Nanobody mutations against a ribonuclease P protein

The target was the protein component of ribonuclease P from Deinococci: MLLGSLKGDYAFRRLQKGQAGYSKYLSVRWRGDQEGRIRVGIIVTKKLGKAVKRNLVRRRLLEALRALLREVNFMQGALFKKMPSFSLLIIARPEAVQATYKELEQSLRHALIRAKLIQ

The starting binder was a nanobody (VHH): EVQLVESGGGLVQAGGFLRLSCELRGSTGIVVYSAWFRQAPGKEREFVAGMWGGTSYAEFVKGRFTISRDNAKSTVYLQMSSLKPEDTAIYFCARQLLDLSGGFGESTTYWGRGTQVTVSS

The target site included a strand from Arg37 to Ile42, a helix face from Arg58 to Arg70, and a loop from Val72 to Pro84. The binder's CDR3 paired with the strand through backbone hydrogen bonds and laid Leu100 against the helix, while its Tyr33 (CDR1) and Trp52 (CDR2) met the loop. Numbering is sequential along each chain and follows no antibody scheme.

All structures and binding effects were computed, with outcomes judged from the modelled interfaces rather than measured. Each candidate was built on and compared with the best design so far, and mutations were kept only where stated.

The first candidate, G102S+G103N in CDR3, was predicted to be beneficial and became the best design so far. Binder Asn103 kept the glycine's backbone hydrogen bond to target Ile42 and added packing against target Arg58, while Ser102 grazed target Leu62. The binder's Tyr33 and Trp52 also gained contacts with target Phe80. The asparagine plausibly filled unused space, though neither mutation was tested alone.

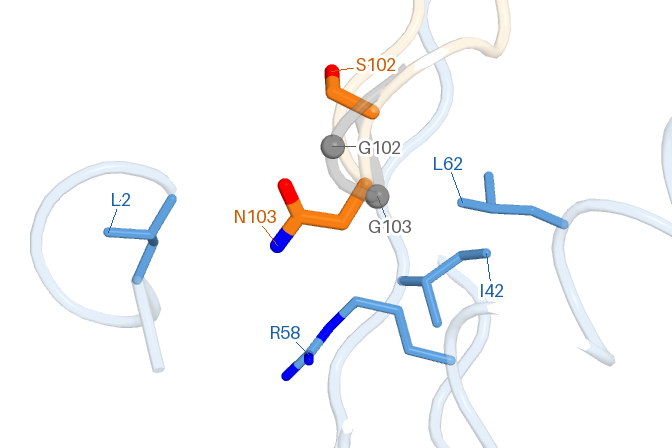
G103N and G102S near target Ile42, Arg58 and Leu62, with old side chains gray, new ones orange and target residues blue. Here and below, any dashes link polar atoms that lie close in one sampled model; a bond that most other predictions lack is treated as absent in the text.

F104Y+S107V scored far below the best design so far, and no reliable pose emerged. Binder Phe104 had packed on target Leu6 and Gly41, and Ser107 had hydrogen-bonded to the backbone of target Ile38. Valine lacks the hydroxyl for that side-chain bond, which may have mattered.

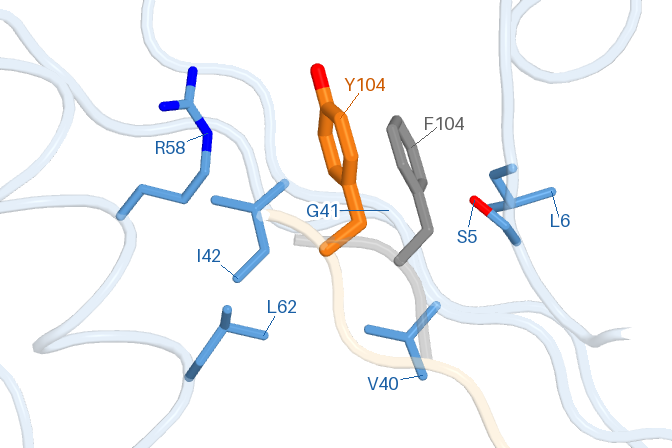
F104Y with target Leu6, Val40 and Gly41.

Y57I+Q96R+N103K was computed to be strongly unfavorable. Binder Ile57 lost the tyrosine's light contact with target Lys81. Arg96 kept the glutamine's hydrogen bonds but stopped packing on target Met83, and Lys103 stopped packing on target Arg58. Added positive charge probably suited this arginine-rich site poorly.

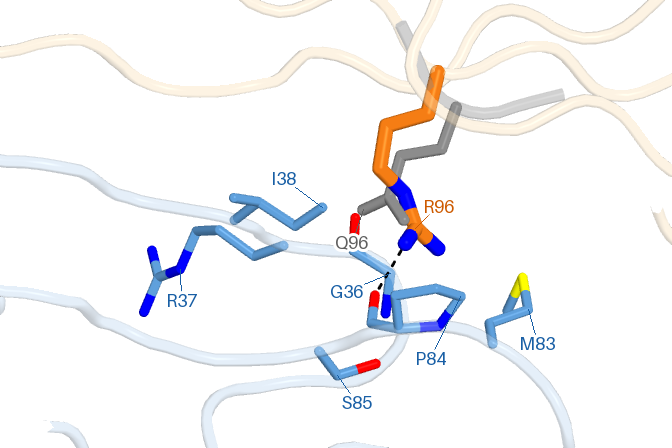
Q96R with target Gly36, Ile38, Met83 and Pro84.

G54S+S102A was predicted to be neutral and was not kept. Binder Ser54 in CDR2 only brushed target Asn73 and Met75, and Ala102 touched target Leu62 as lightly as serine had. Both positions seemed peripheral enough to accept these small changes.

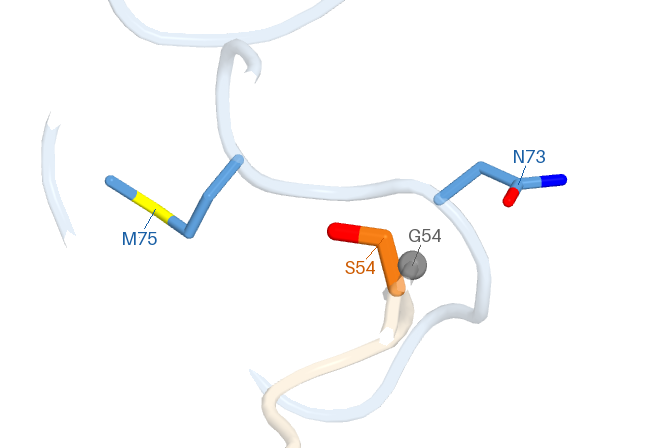
G54S beside target Asn73 and Met75.

Y33K+S56R+L98Y was expected to hurt badly, and the complex could not be modelled with confidence. Binder Tyr33 had packed on target Met83 and Pro84, Ser56 had been near target Lys81, and Leu98 had skimmed target Ile38, Val40 and Leu69. Losing a ring, adding charge near a lysine and crowding the strand were all possible causes.

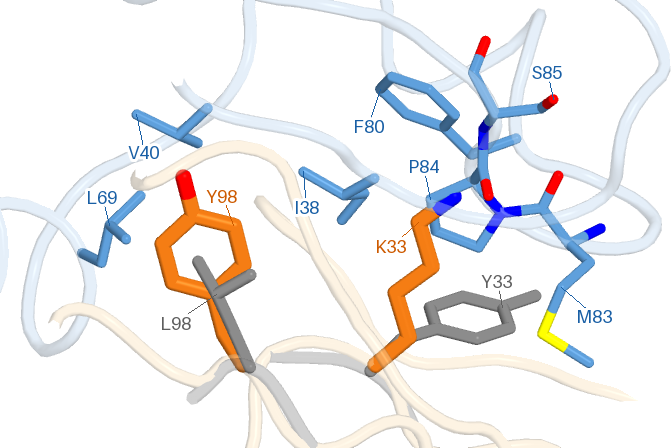
Y33K and L98Y laid onto the earlier design's pose, with target Ile38, Val40, Met83 and Pro84.

W52F+D99N+S102P was computed to be favorable and was carried forward as the best design so far. Binder Phe52 packed on the same hydrophobic target residues as tryptophan had: Ile38, Phe74, Phe80, Pro84 and Phe86. Position 99 made no steady contact before or after. Pro102 lightly touched target Ile42, Arg58 and Leu62 and may have stiffened CDR3. Binder Phe104 gained packing on target Arg39, while Glu106 lost a salt bridge to it. These contacts did not clearly explain the gain.

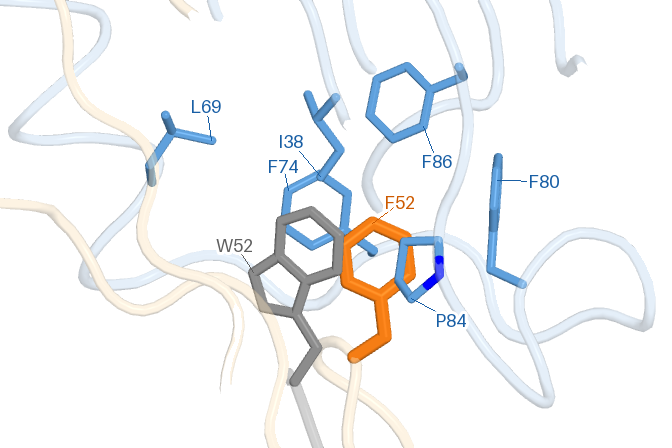
W52F among target Ile38, Phe74, Phe80, Pro84 and Phe86.

Q96F+P102F was predicted to be strongly deleterious. Binder Phe96 packed more widely than glutamine but gave up the hydrogen bond to the backbone of target Pro84, and Phe102 packed on target Asn55 and Arg58. The extra contact apparently did not repay the lost bond or the loss of proline's rigidity.

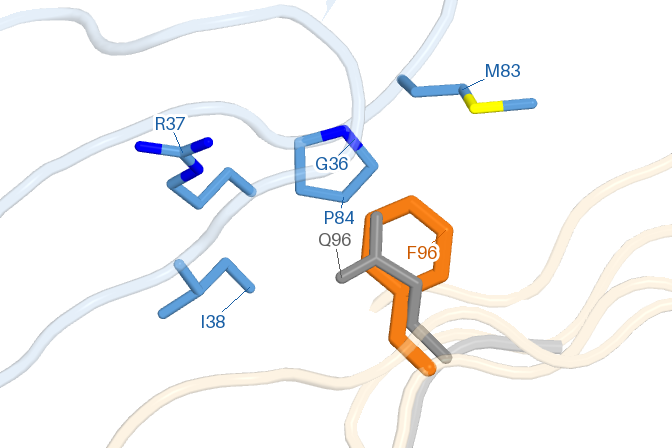
Q96F with target Gly36, Ile38, Met83 and Pro84.

V32I+F104A+G105A scored below the best design so far. Binder Ile32 packed more fully on target Ile38, but Ala104 gave up the ring's contacts with target Gly4, Ser5 and Arg39. Ala105 kept its backbone bond to target Val40 and packed on it, while binder Leu98 lost its own packing there. Even a methyl group may have crowded the strand pairing.

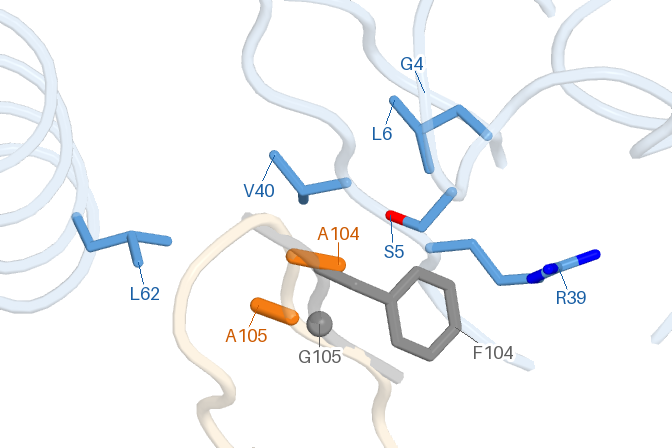
F104A and G105A with target Gly4, Ser5, Arg39 and Val40.

I30R+S101Q+N103L was predicted to be very harmful. In CDR1, binder Ile30 had packed on target Arg66 and Leu69, whereas Arg30 lay close to target Arg66 and Arg70, making charge repulsion a likely cost. Gln101 and Leu103 preserved their predecessors' contacts, but binder Leu98 and Leu100 lost some packing.

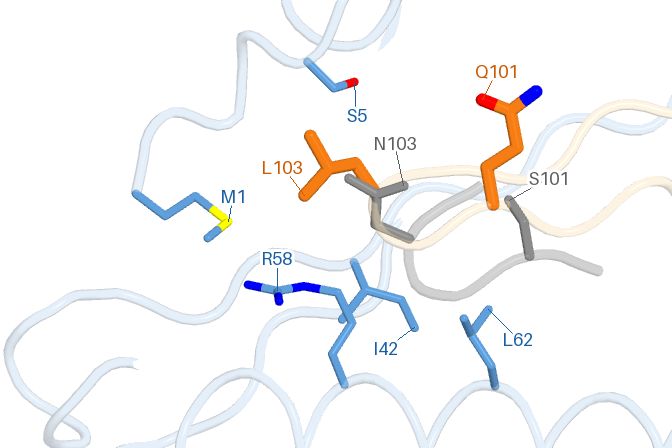
N103L and S101Q near target Ile42, Arg58 and Leu62.

For S101D+G105Y, the computed effect was strongly unfavorable. Binder Asp101 lost the serine's slight contact with target Leu62. Tyr105 kept the glycine's backbone bond and added packing on target Val40 and Leu62, but binder Asn103 lost its bond to target Ile42, and Leu100 its bond to target Arg66. The ring may have pushed its neighbors out of place.

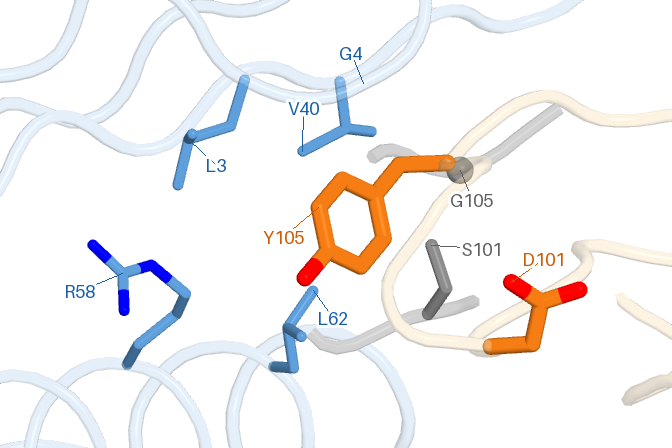
G105Y and S101D near target Val40, Arg58 and Leu62.

Y33E+F52L scored far lower than the best design so far and gave no dependable pose. It removed two binder rings facing the target loop: Tyr33, on Met83 and Pro84, and Phe52, in the hydrophobic patch around Phe74. A charged glutamate and a smaller leucine presumably covered these surfaces poorly.

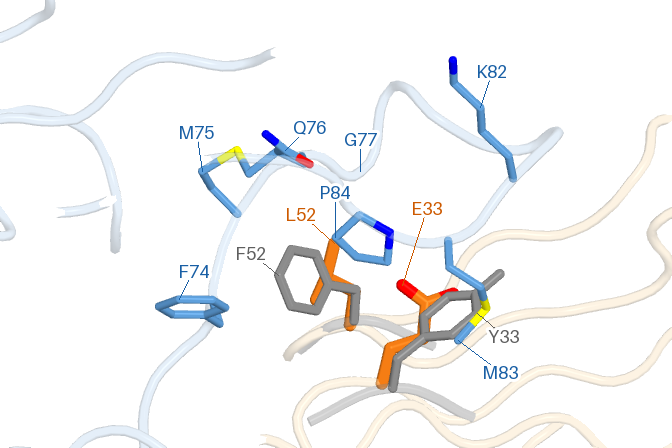
F52L and Y33E with target Phe74, Lys82, Met83 and Pro84.

Y33G+T109M was expected to hurt. Binder Gly33 lost the tyrosine's packing and its hydrogen bond to the backbone of target Lys82. Met109 in CDR3 added contact with target Gly36, but binder Phe52 left target Phe74, Phe80 and Phe86 and met Met83 instead. Tyr33 may therefore have helped hold Phe52 in place.

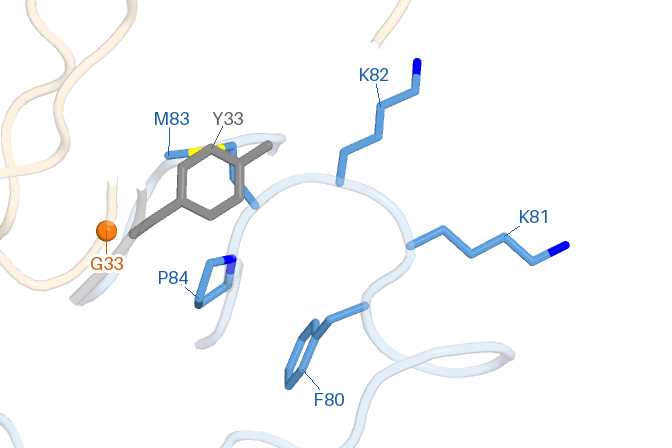
Y33G beside target Lys82, Met83 and Pro84.

G53L+F104M was predicted to be highly deleterious. Binder Leu53 packed on target Val72, Met75 and Gln76, where glycine had only skirted the loop. Met104 exchanged the ring's contacts for one with target Leu3. Either bulk in the CDR2 turn or the missing ring could have been responsible.

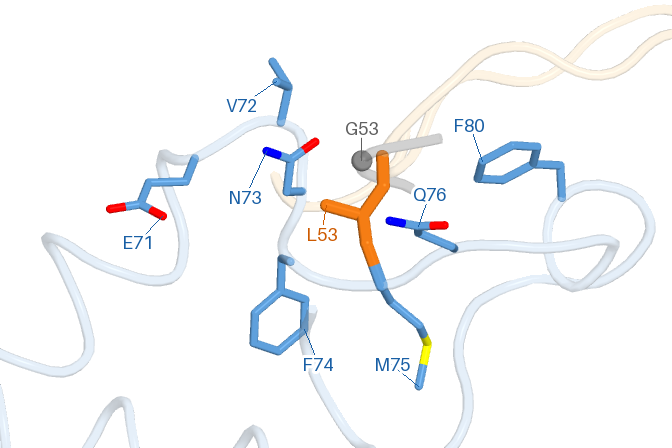
G53L with target Val72, Asn73, Met75 and Gln76.

Y33F+G54S+G105Y was computed to be very unfavorable. Binder Phe33 kept the tyrosine's packing but lost its bond to target Lys82, and Ser54 gained hydrogen bonds to target Asn73. Tyr105 again packed on target Val40 and Leu62, while binder Leu98 and Phe52 lost contacts. Since G54S had been tolerated in an earlier pair, the other two mutations were likelier causes.

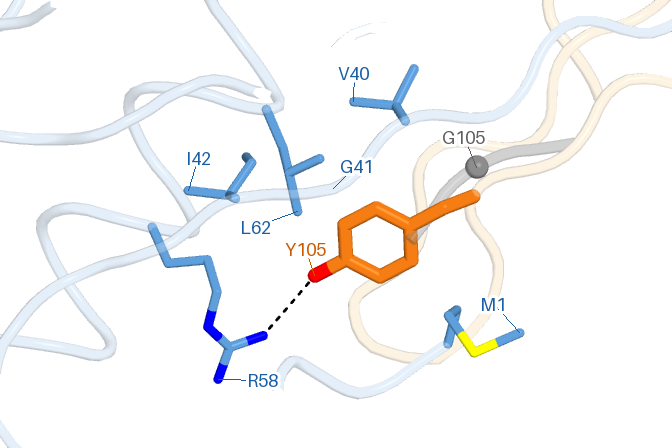
G105Y with target Val40, Ile42 and Leu62.

S101A+E106P was expected to hurt severely. Binder Ala101 grazed target Leu62 as serine had, but Pro106 lost the glutamate's salt bridge to target Arg37 and its packing on Arg37 and Arg39. The pose shifted, and binder Gln96 and Leu100 lost contacts. Proline removed the complementary charge and probably distorted the pairing strand.

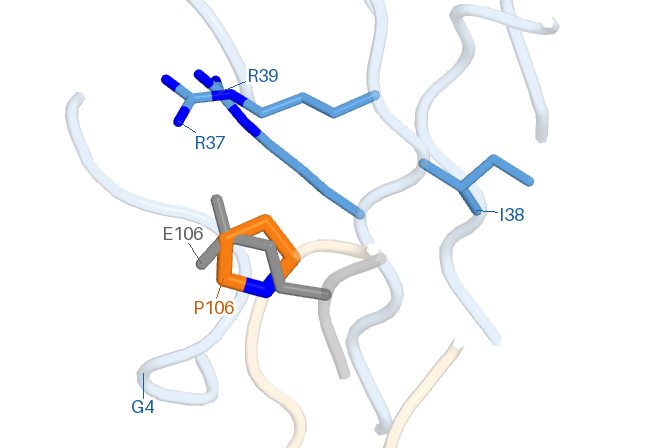
E106P with target Arg37, Ile38 and Arg39.

F52Y+F104L+S107R scored far below the best design so far, with no trustworthy placement of the binder. Its Tyr52 would have brought a hydroxyl into the target's hydrophobic patch, Leu104 lacked the ring that had lain against target Arg39, and Arg107 replaced a small serine bonded to target Ile38. Their effects could not be separated.

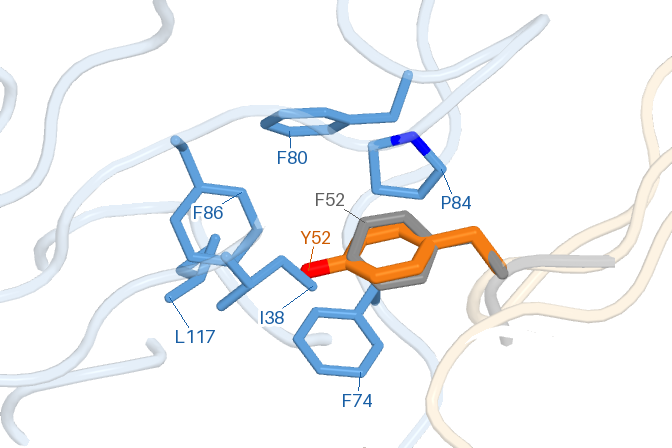
F52Y laid onto the earlier design's pose, with target Ile38, Phe74, Phe80 and Phe86.

L98V+G105D was predicted to be very harmful and also left the pose uncertain. Binder Leu98 had packed on target Val40, and Gly105 had paired with its backbone. Valine may have been too short, and aspartate would have placed both bulk and charge beside a hydrophobic residue.

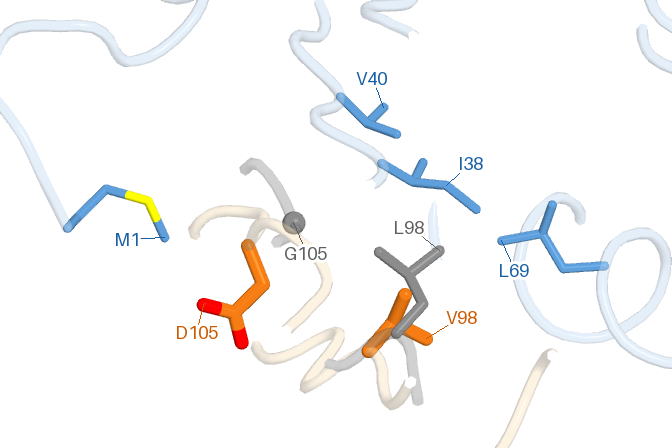
G105D and L98V near target Ile38, Val40 and Leu69.

The computed effect of N103D+G105A was strongly unfavorable. Binder Asp103 still packed on target Arg58 but formed no salt bridge, and it lost the backbone bond to target Ile42. Ala105 packed on target Val40 while binder Leu98 and Leu100 lost contacts, again suggesting little room at position 105.

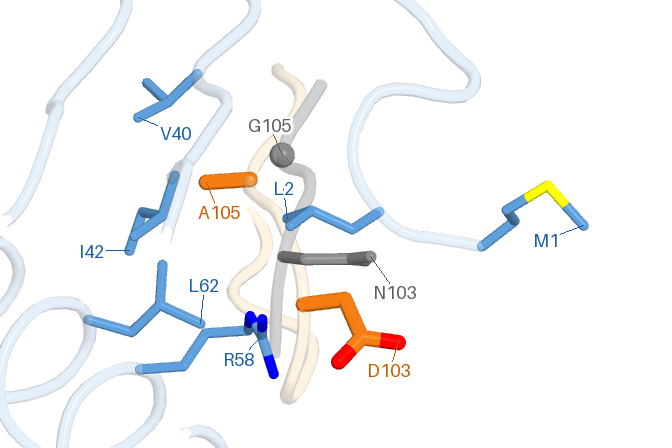
N103D and G105A with target Val40, Ile42 and Arg58.

V32I+E106V was predicted to be strongly deleterious. Binder Ile32 gained packing on target Ile38 and Leu69, but Val106 lost the salt bridge to target Arg37, and neither it nor Phe104 packed on target Arg39. As with proline, losing the acidic side chain was a plausible cause, although V32I was not tested alone.

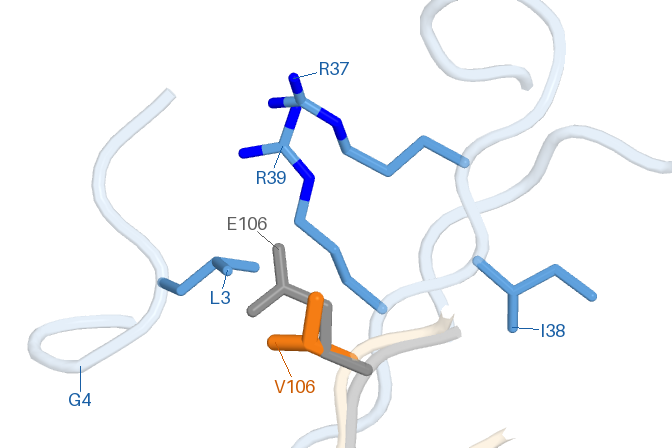
E106V with target Arg37, Ile38 and Arg39.

The best design overall came from the sixth candidate and differed from the start by W52F+D99N+G102P+G103N. It scored far above the starting nanobody, with a moderately confident predicted interface. Its sequence was: EVQLVESGGGLVQAGGFLRLSCELRGSTGIVVYSAWFRQAPGKEREFVAGMFGGTSYAEFVKGRFTISRDNAKSTVYLQMSSLKPEDTAIYFCARQLLNLSPNFGESTTYWGRGTQVTVSS

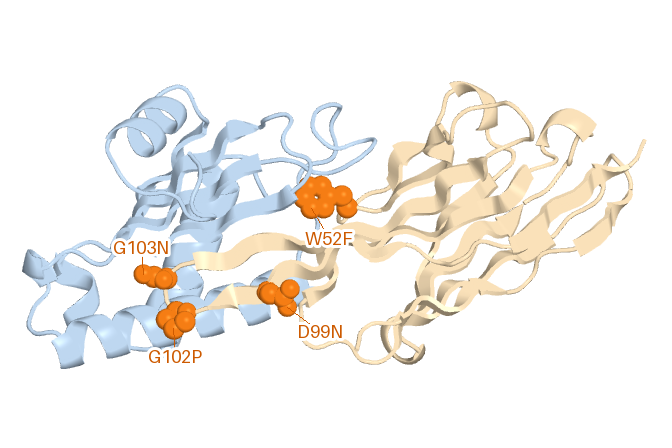
The final complex, with the target pale blue, the binder pale orange and side chains that differ from the start as orange spheres.

Because mutations came in groups, preferences at single positions remained inferences. Above all, the predictions favored a CDR3 that paired with the target strand, with binder Asn103, Gly105 and Ser107 bonded to target Ile42, Val40 and Ile38. Along that stretch they favored phenylalanine at 104, no side chain at 105, an acid at 106 facing target Arg37, and a small hydroxyl side chain at 107. The best design also had proline at 102.

On either side, the predictions favored hydrophobic cover, with binder Ile30 and Leu100 on the target helix, Leu98 on target Val40 and Phe52 in the patch around target Phe74. Binder Tyr33 and Gln96 combined packing on target Met83 with hydrogen bonds to the loop backbone. The predictions argued against adding positive charge near the target's arginines, removing the interface rings, or adding bulk that gained local contact while the strand pairing or neighboring packing gave way.